Student: The surface our nanobody covers is a patch of strand, loop and helix on a bacterial molybdopterin synthase sulfur carrier subunit.

The target is: MRITVLLFAHLADAFGVRSLSLDLPEGAMAGDVLEALIRRAPQAAPFRDRLAVAVDERYAPADQPLREGAVVAVIPPVSGG

The starting binder is: QVQLVESGGGSVQAGGSLRLSCAASGSDGGFFAMGWYRQAPGKQRELVAAISLAGNTNYADFVKGRFTISRDNAKNTVYLQMNSLKPEDTAVYYCKASDYDTIIPGRLVDYWGQGTQVTVSS

Co-folded model of the target and the binder:
């Protein structure tokens, strides 16, 4: 499946973009988005436990299933943590 | 380069169990995702179960808790434990491994095994 990932703050800086298209395996979950970003940019790994995921503008648990064309925002902590 | 070798298929009676294995070679960093698909004659290939590098699992609805996917990252191997088998589970089971392309950002590349036959008799 293919989704759109929205990036903010330190993640947008690290990837050089605010949005990217990402292929995921069939049956992927919200938590797989974080791991895909970390696999592509290992410098994001220290933030793994402090990032939140929103799917279609609603915060989602890591085990929430994704669908084709989902918009997934990876949101850093507001206070820097 | 990348090679996927399935094993563990065969014939069992309904209610029986099988364990499928798929060993992958040709990748130093493992694979972002590994999984199992199946195809019965005259039907489309369909997802059975997938597991990500982080251990996140996904099962098709028809599995209903009967199958368990796992992976051993040190061996680049994915397993499918199949319990409570039904005649409807009869199919060729294919291993799939996927990882991101190093050239096109965000693009997955899929690799497929040749398949292993599972036959469940009533």
């Amino acid at each position: 499946m293919r989704i759109t990932v929205l990036l903010f703050a330190h993640l947008a800086d690290a990837f050089g973009v605010r949005s990217l298209s990402l292929d995921l395996p069939e049956g992927a979950m919200a938590g797989d988005v974080l791991e895909a970003l970390i696999r592509r940019a290992p410098q994001a790994a220290p933030f793994r436990d402090r990032l939140a995921v929103a799917v279609d503008e609603r915060y989602a648990p890591a085990d929430q299933p994704l669908r084709e064309g989902a918009v997934v925002a990876v949101i850093p902590p507001v206070s820097g943590g | 380069q990348v090679q996927l070798v399935e094993s563990g298929g065969g014939s069992v009676q309904a209610g029986g169990s099988l364990r499928l294995s798929c060993a992958a070679s040709g990748s130093d960093g493992g694979f972002f995702a590994m999984g199992w698909y199946r195809q019965a004659p005259g039907k489309q290939r369909e997802l059975v179960a997938a597991i990500s590098l982080a251990g996140n699992t996904n099962y098709a609805d028809f599995v209903k808790g009967r199958f368990t996917i796992s992976r051993d990252n040190a061996k680049n191997t994915v397993y499918l434990q199949m319990n409570s088998l039904k005649p409807e589970d009869t199919a060729v089971y294919y291993c799939k491994a996927s990882d991101y392309d190093t050239i096109i950002p965000g693009r997955l590349v899929d690799y497929w095994g040749q398949g292993t036959q599972v036959t469940v008799s009533s």

What does that patch offer?

Tutor: The target presents a strand at L22 to L24, a loop beginning at P25, and a helix carrying D32, E35, A36 and R39. Numbering is sequential along each chain, with no antibody scheme. All structures and outcomes here are model predictions, not measurements. Each trial mutates the binder and is compared with the working design, the best so far.

Student: The first trial pairs T57L with L108H. In CDR2, T57 grazes target M29. In CDR3, L108 rests against target D23, L24 and P25, its backbone hydrogen-bonding to D23. Tell me if the pair compromises binding.

Tutor: Yes, predicted binding is severely compromised, with no reliable pose. Polar histidine may suit leucine's seat poorly, but either mutation could be responsible. We keep the starting design.

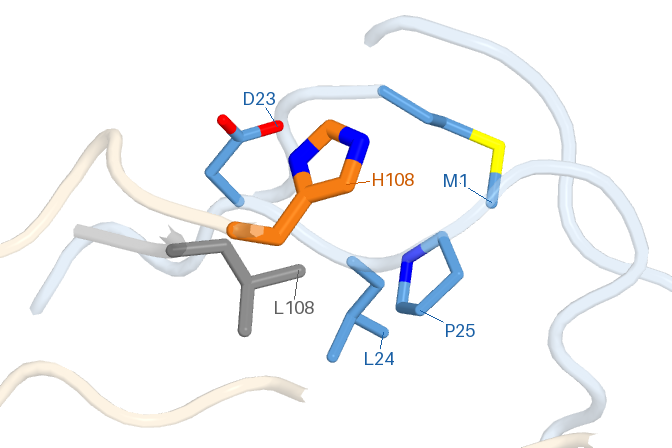
L108H near target D23, L24 and P25, with the old side chain gray, the new one orange and target residues blue. Dashes in these pictures mark polar contacts in a single prediction; the discussion ignores those that don't recur across predictions.

Student: In which direction does F31D push binding? This CDR1 phenylalanine only brushes target R39.

Tutor: Sharply downward in the prediction, which finds no dependable pose, so we discard it. So slight a contact doesn't explain that; perhaps the ring supports the binder's own loop.

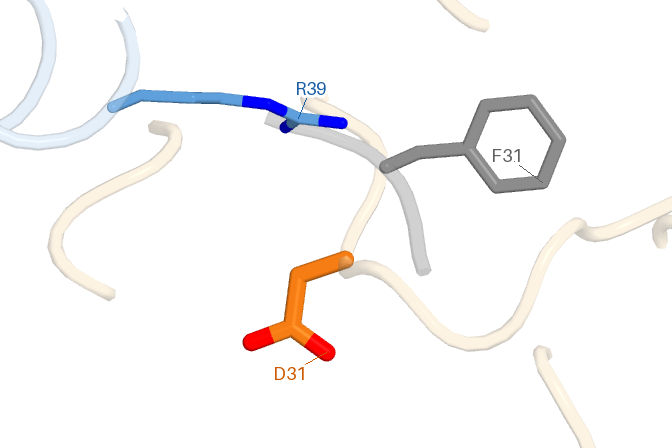
F31D beside target R39.

Student: Next come F32I, A33S and I103D. In CDR1, F32 lies against target P25, E35, A36 and R39, and A33 against P25. I103 in CDR3 has no lasting target contact. Is binding worse or better?

Tutor: Better, as modelled, and this becomes the working design. I32 keeps those contacts except E35, S33 still meets P25, and D103 stays clear. Binder D28 gains a salt bridge to target R39, and Y100 adds packing on D23 and R39. Binder Y37 loses its hydrogen bond to E26, and P105 its packing on R40. A smaller residue 32 may let the loops settle, though no mutation can be credited alone.

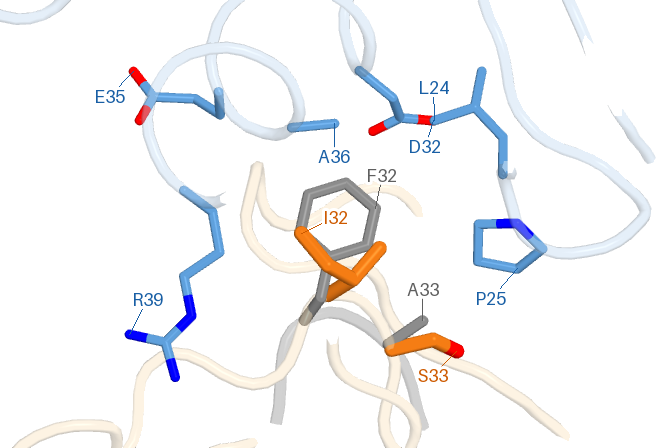
F32I and A33S with target P25, E35, A36 and R39.

Student: How's binding affected by Y100V with L108F? Y100 in CDR3 spans target L22, D23, A36, R39 and R40 and hydrogen-bonds to the D23 backbone, while L108 covers D23 to P25.

Tutor: Very negatively: no convincing complex is predicted, and both are dropped. Valine lacks tyrosine's reach and hydroxyl, and phenylalanine may crowd the strand.

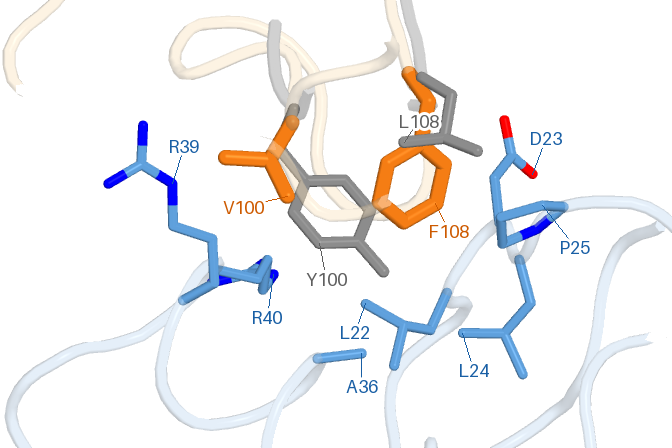
Y100V and L108F overlaid on the earlier pose, near target L22 to P25 and R39.

Student: G106 in CDR3 shares a backbone hydrogen bond with target D23. Tell me if G106R compromises binding.

Tutor: No, predicted binding is about intact. The arginine leans on target R40, where like-charge repulsion may offset the packing. Binder G29 gains a backbone hydrogen bond to R39, while L108 loses its own to D23. The working design stands.

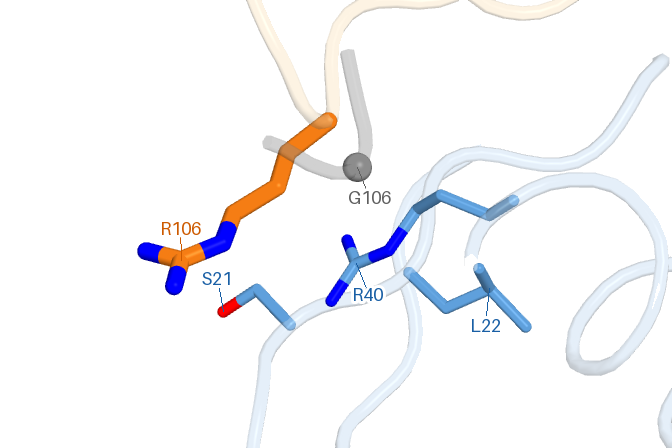
G106R near target S21, L22 and R40.

Student: T57 now has no steady hold on the target. In which direction does T57I push binding?

Tutor: Nowhere much in the model, so we keep threonine. Isoleucine makes no lasting contact either. That tolerance points suspicion at L108H in the first trial, without proving it.

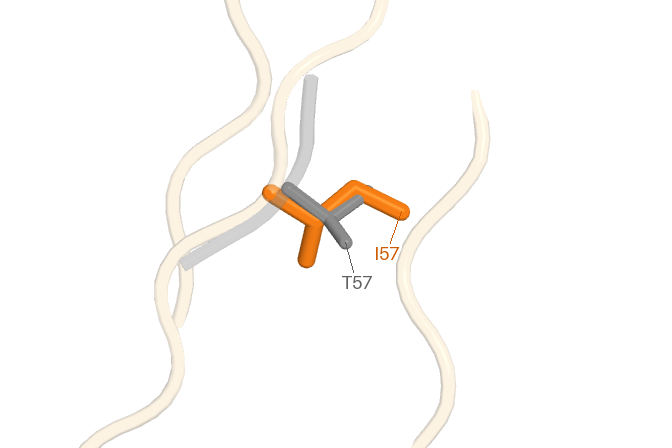
T57I, with no target residue close enough to draw.

Student: N56 in CDR2 touches target M29 and hydrogen-bonds to D32, and L108 still covers D23 to P25. Is binding worse or better with N56D and L108Y?

Tutor: Far worse by prediction, with no credible pose, so neither stays. Aspartate would face the negative D32 without asparagine's hydrogen-bond donor, and tyrosine may be too bulky at 108.

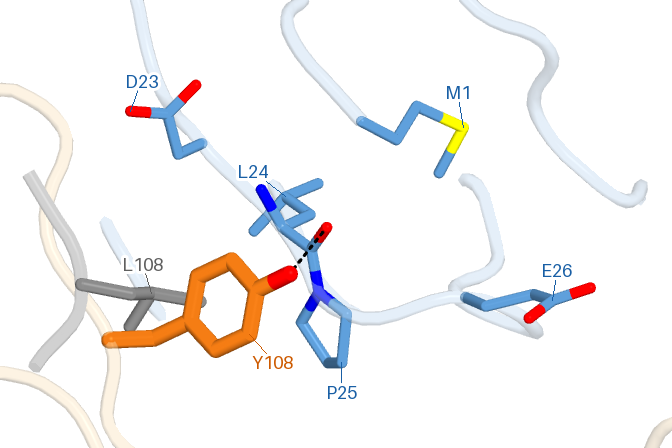
L108Y beside target D23 to E26.

Student: How's binding affected by G30N, G106F and L108A? The backbone of G30 in CDR1 bonds to target R39, that of G106 to D23, and L108 lies along D23 to P25.

Tutor: Very negatively; the model cannot place the binder confidently, and we move on without them. Replacing glycines may strain the loops, while alanine gives up most of leucine's packing surface.

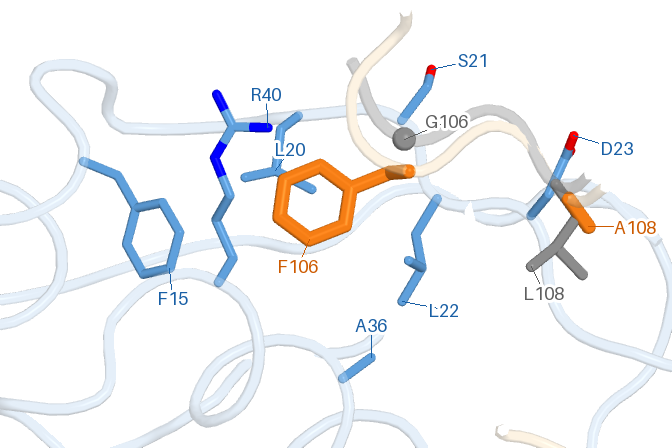
G106F and L108A near target L22, D23 and R40.

Student: Now Y100I, P105A and L108I. Y100 bridges the target's strand and helix, P105 in CDR3 skims target S21 and R40, and L108 covers D23 to P25. Tell me if these compromise binding.

Tutor: Yes, heavily: the predicted pose becomes unreliable, and they are set aside. Isoleucine cannot supply tyrosine's hydroxyl and branches differently from leucine. Losing proline may also loosen CDR3.

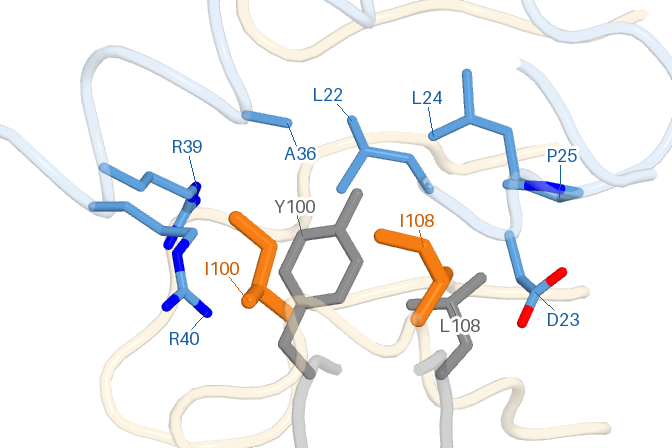
Y100I and L108I near target L22 to P25, A36 and R39.

Student: In which direction do D28V, S33A and Y100R push binding? D28 in CDR1 pairs with target R39, S33 meets P25, and Y100 reaches from L22 to R40.

Tutor: Steeply downward in the model, leaving no trustworthy pose, so none is kept. Valine cannot form the salt bridge, and arginine would bring positive charge toward target R39 and R40. Either could matter.

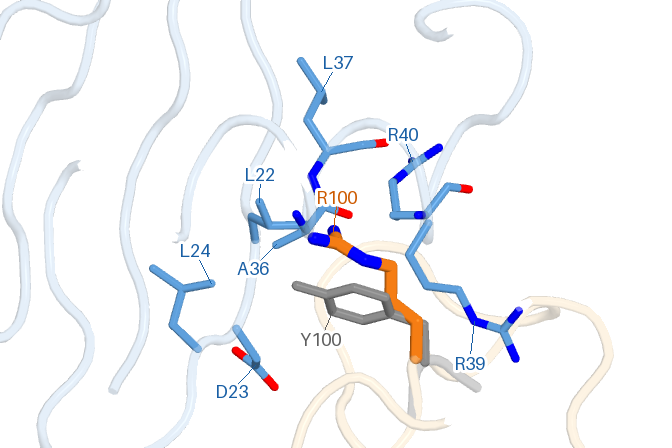
Y100R overlaid on the earlier pose, near target D23, A36, R39 and R40.

Student: I32 nestles against target P25, A36 and R39, and L53 in CDR2 against E35. Is binding worse or better with I32T and L53K?

Tutor: Predicted to be much worse, without a settled pose, and we drop both. Lysine might seem a partner for E35, but both mutations reduce nonpolar character at packing positions, which may cost more.

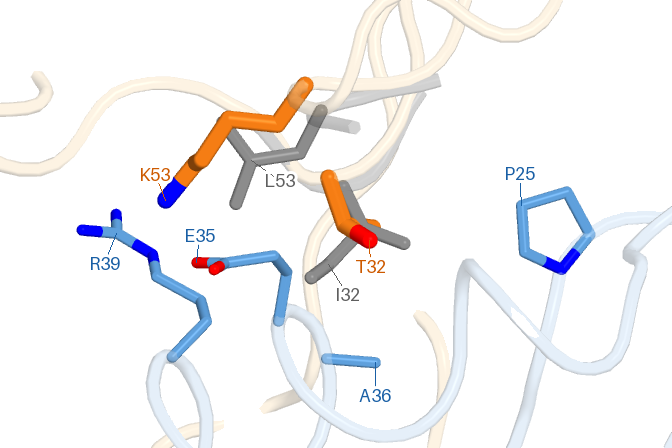
I32T and L53K overlaid on the earlier pose, with target P25, E35, A36 and R39.

Student: How's binding affected by Y100R with L108I? Both original residues grip the target around D23, with Y100 extending to the helix.

Tutor: Very negatively again, with no well-defined complex predicted. The working design is unchanged. Arginine may be repelled by target R39 and R40, and this pairing cannot tell us whether L108I alone is tolerable.

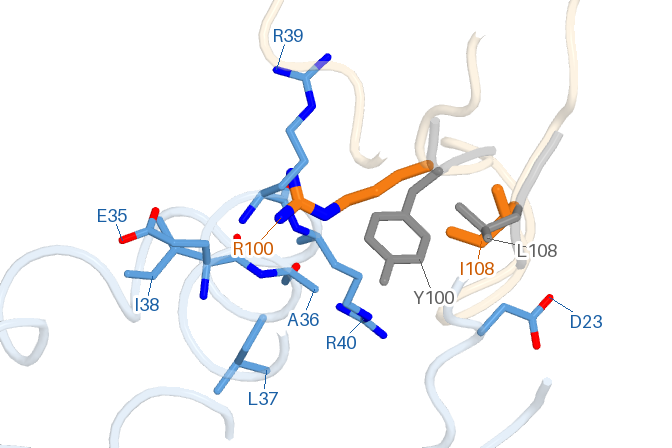
Y100R and L108I overlaid on the earlier pose, near target D23, R39 and R40.

Student: I32 touches target P25, A36 and R39, and S33 just P25. Tell me if I32L with S33L compromises binding.

Tutor: It doesn't; it strengthens predicted binding, giving a new working design. The pose shifts, putting L32 against target P25 and E35, and L33 against P25 and G27. Binder N56 reaches A62 and D63, and N58 hydrogen-bonds to the G27 backbone. Binder D28 loses its salt bridge, and S52 and N56 their hydrogen bonds to target D32. Broader nonpolar coverage of the P25 loop plausibly outweighs those losses.

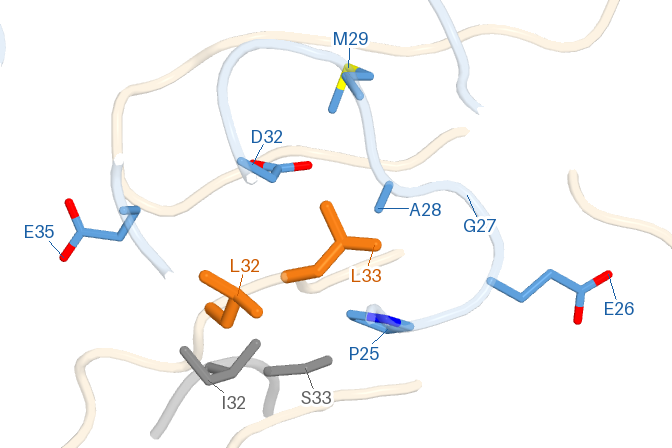
I32L and S33L with target P25, G27 and E35.

Student: In which direction do G30A and S52K push binding? G30's backbone bonds to target R39, and S52 in CDR2 now only grazes M29 and D32.

Tutor: Far downward in the prediction, with no secure pose, so both go. Lysine may not fit despite the nearby acid, or position 30 may need glycine's flexibility.

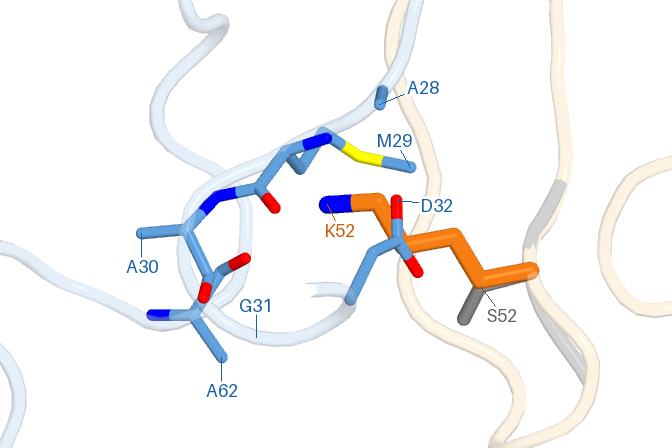
S52K overlaid on the earlier pose, near target M29, D32 and A62.

Student: In this working design, G106 is only just in touch with target D23. Is binding worse or better with G106R here?

Tutor: Neither; the prediction is about unchanged, and glycine stays. Arginine again packs against the like-charged target R40, while binder L108 loses packing on D23, apparently an even trade.

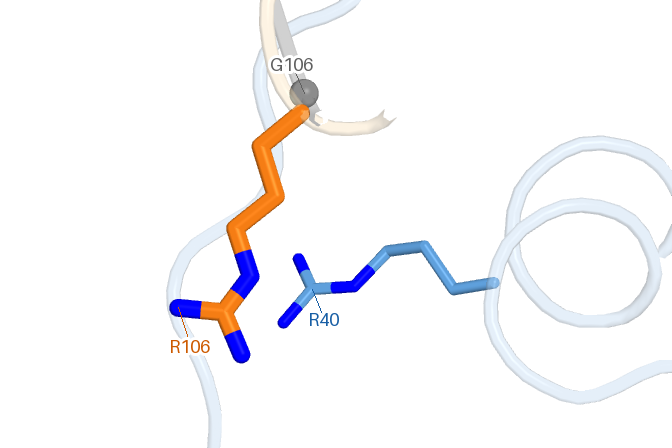
G106R beside target R40.

Student: Binder D28 currently has no persistent target contact. How's binding affected by D28S?

Tutor: It isn't, really, according to the model, and we keep aspartate. Serine makes no steady contact either. With the salt bridge already gone, there is probably little to lose.

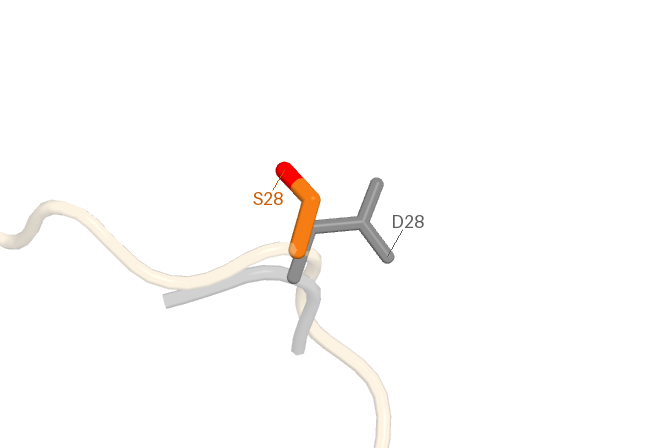
D28S, with no target residue near enough to show.

Student: S52 still skims target M29 and D32. Tell me if S52G compromises binding.

Tutor: It doesn't; predicted binding improves, and we carry it forward. Glycine itself hardly touches those residues, but binder N56 regains its hydrogen bond to target D32, the T57 backbone bonds to D63, and Y100 packs on R39. Removing the side chain probably gives CDR2 room or flexibility to seat itself.

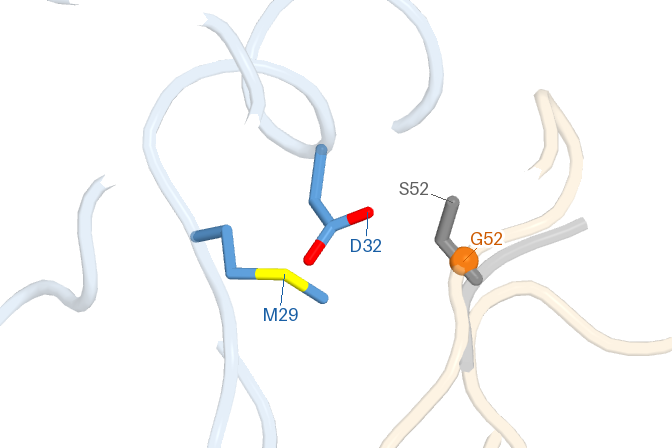
S52G near target M29 and D32.

Student: Which design comes out best overall?

Tutor: That one, carrying F32L, A33L, S52G and I103D. It is predicted to bind far better than the start, with a confidently modelled interface.

Its sequence is: QVQLVESGGGSVQAGGSLRLSCAASGSDGGFLLMGWYRQAPGKQRELVAAIGLAGNTNYADFVKGRFTISRDNAKNTVYLQMNSLKPEDTAVYYCKASDYDTDIPGRLVDYWGQGTQVTVSS

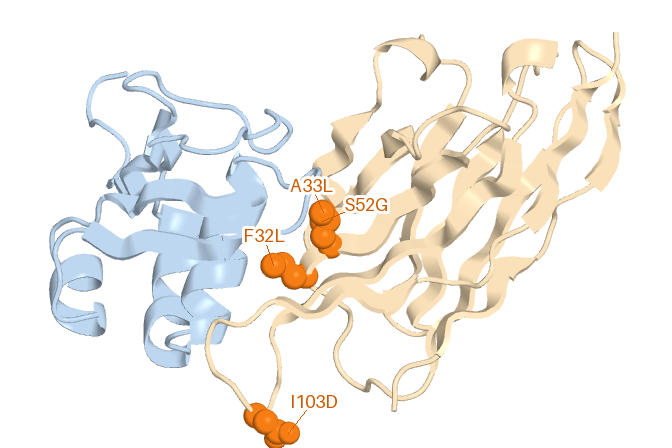
The final complex, with the target pale blue, the binder pale orange and side chains that differ from the start as orange spheres.

Student: So what does this target want from a binder?

Tutor: The predictions favor nonpolar packing around target P25, supplied by binder L32, L33 and L108, with L53 against E35. They favor tyrosine at 100, bonding to the target's D23 backbone while lying on A36 and R39. Polar contacts surround these: binder D99 and the G30 backbone engage R39, Y37 bonds to E26, N56 to D32, the T57 backbone to D63, and N58 to the G27 backbone. Glycine is preferred to serine at 52.

They disfavor aspartate at binder position 31, and every combination that replaces G30, Y100 or L108, although those positions are never changed alone. The same caution applies to lysine at 52 or 53, threonine at 32 and aspartate at 56. The modelled results argue against adding a charge merely because its opposite lies nearby, and favor preserving close packing and the shapes of the loops.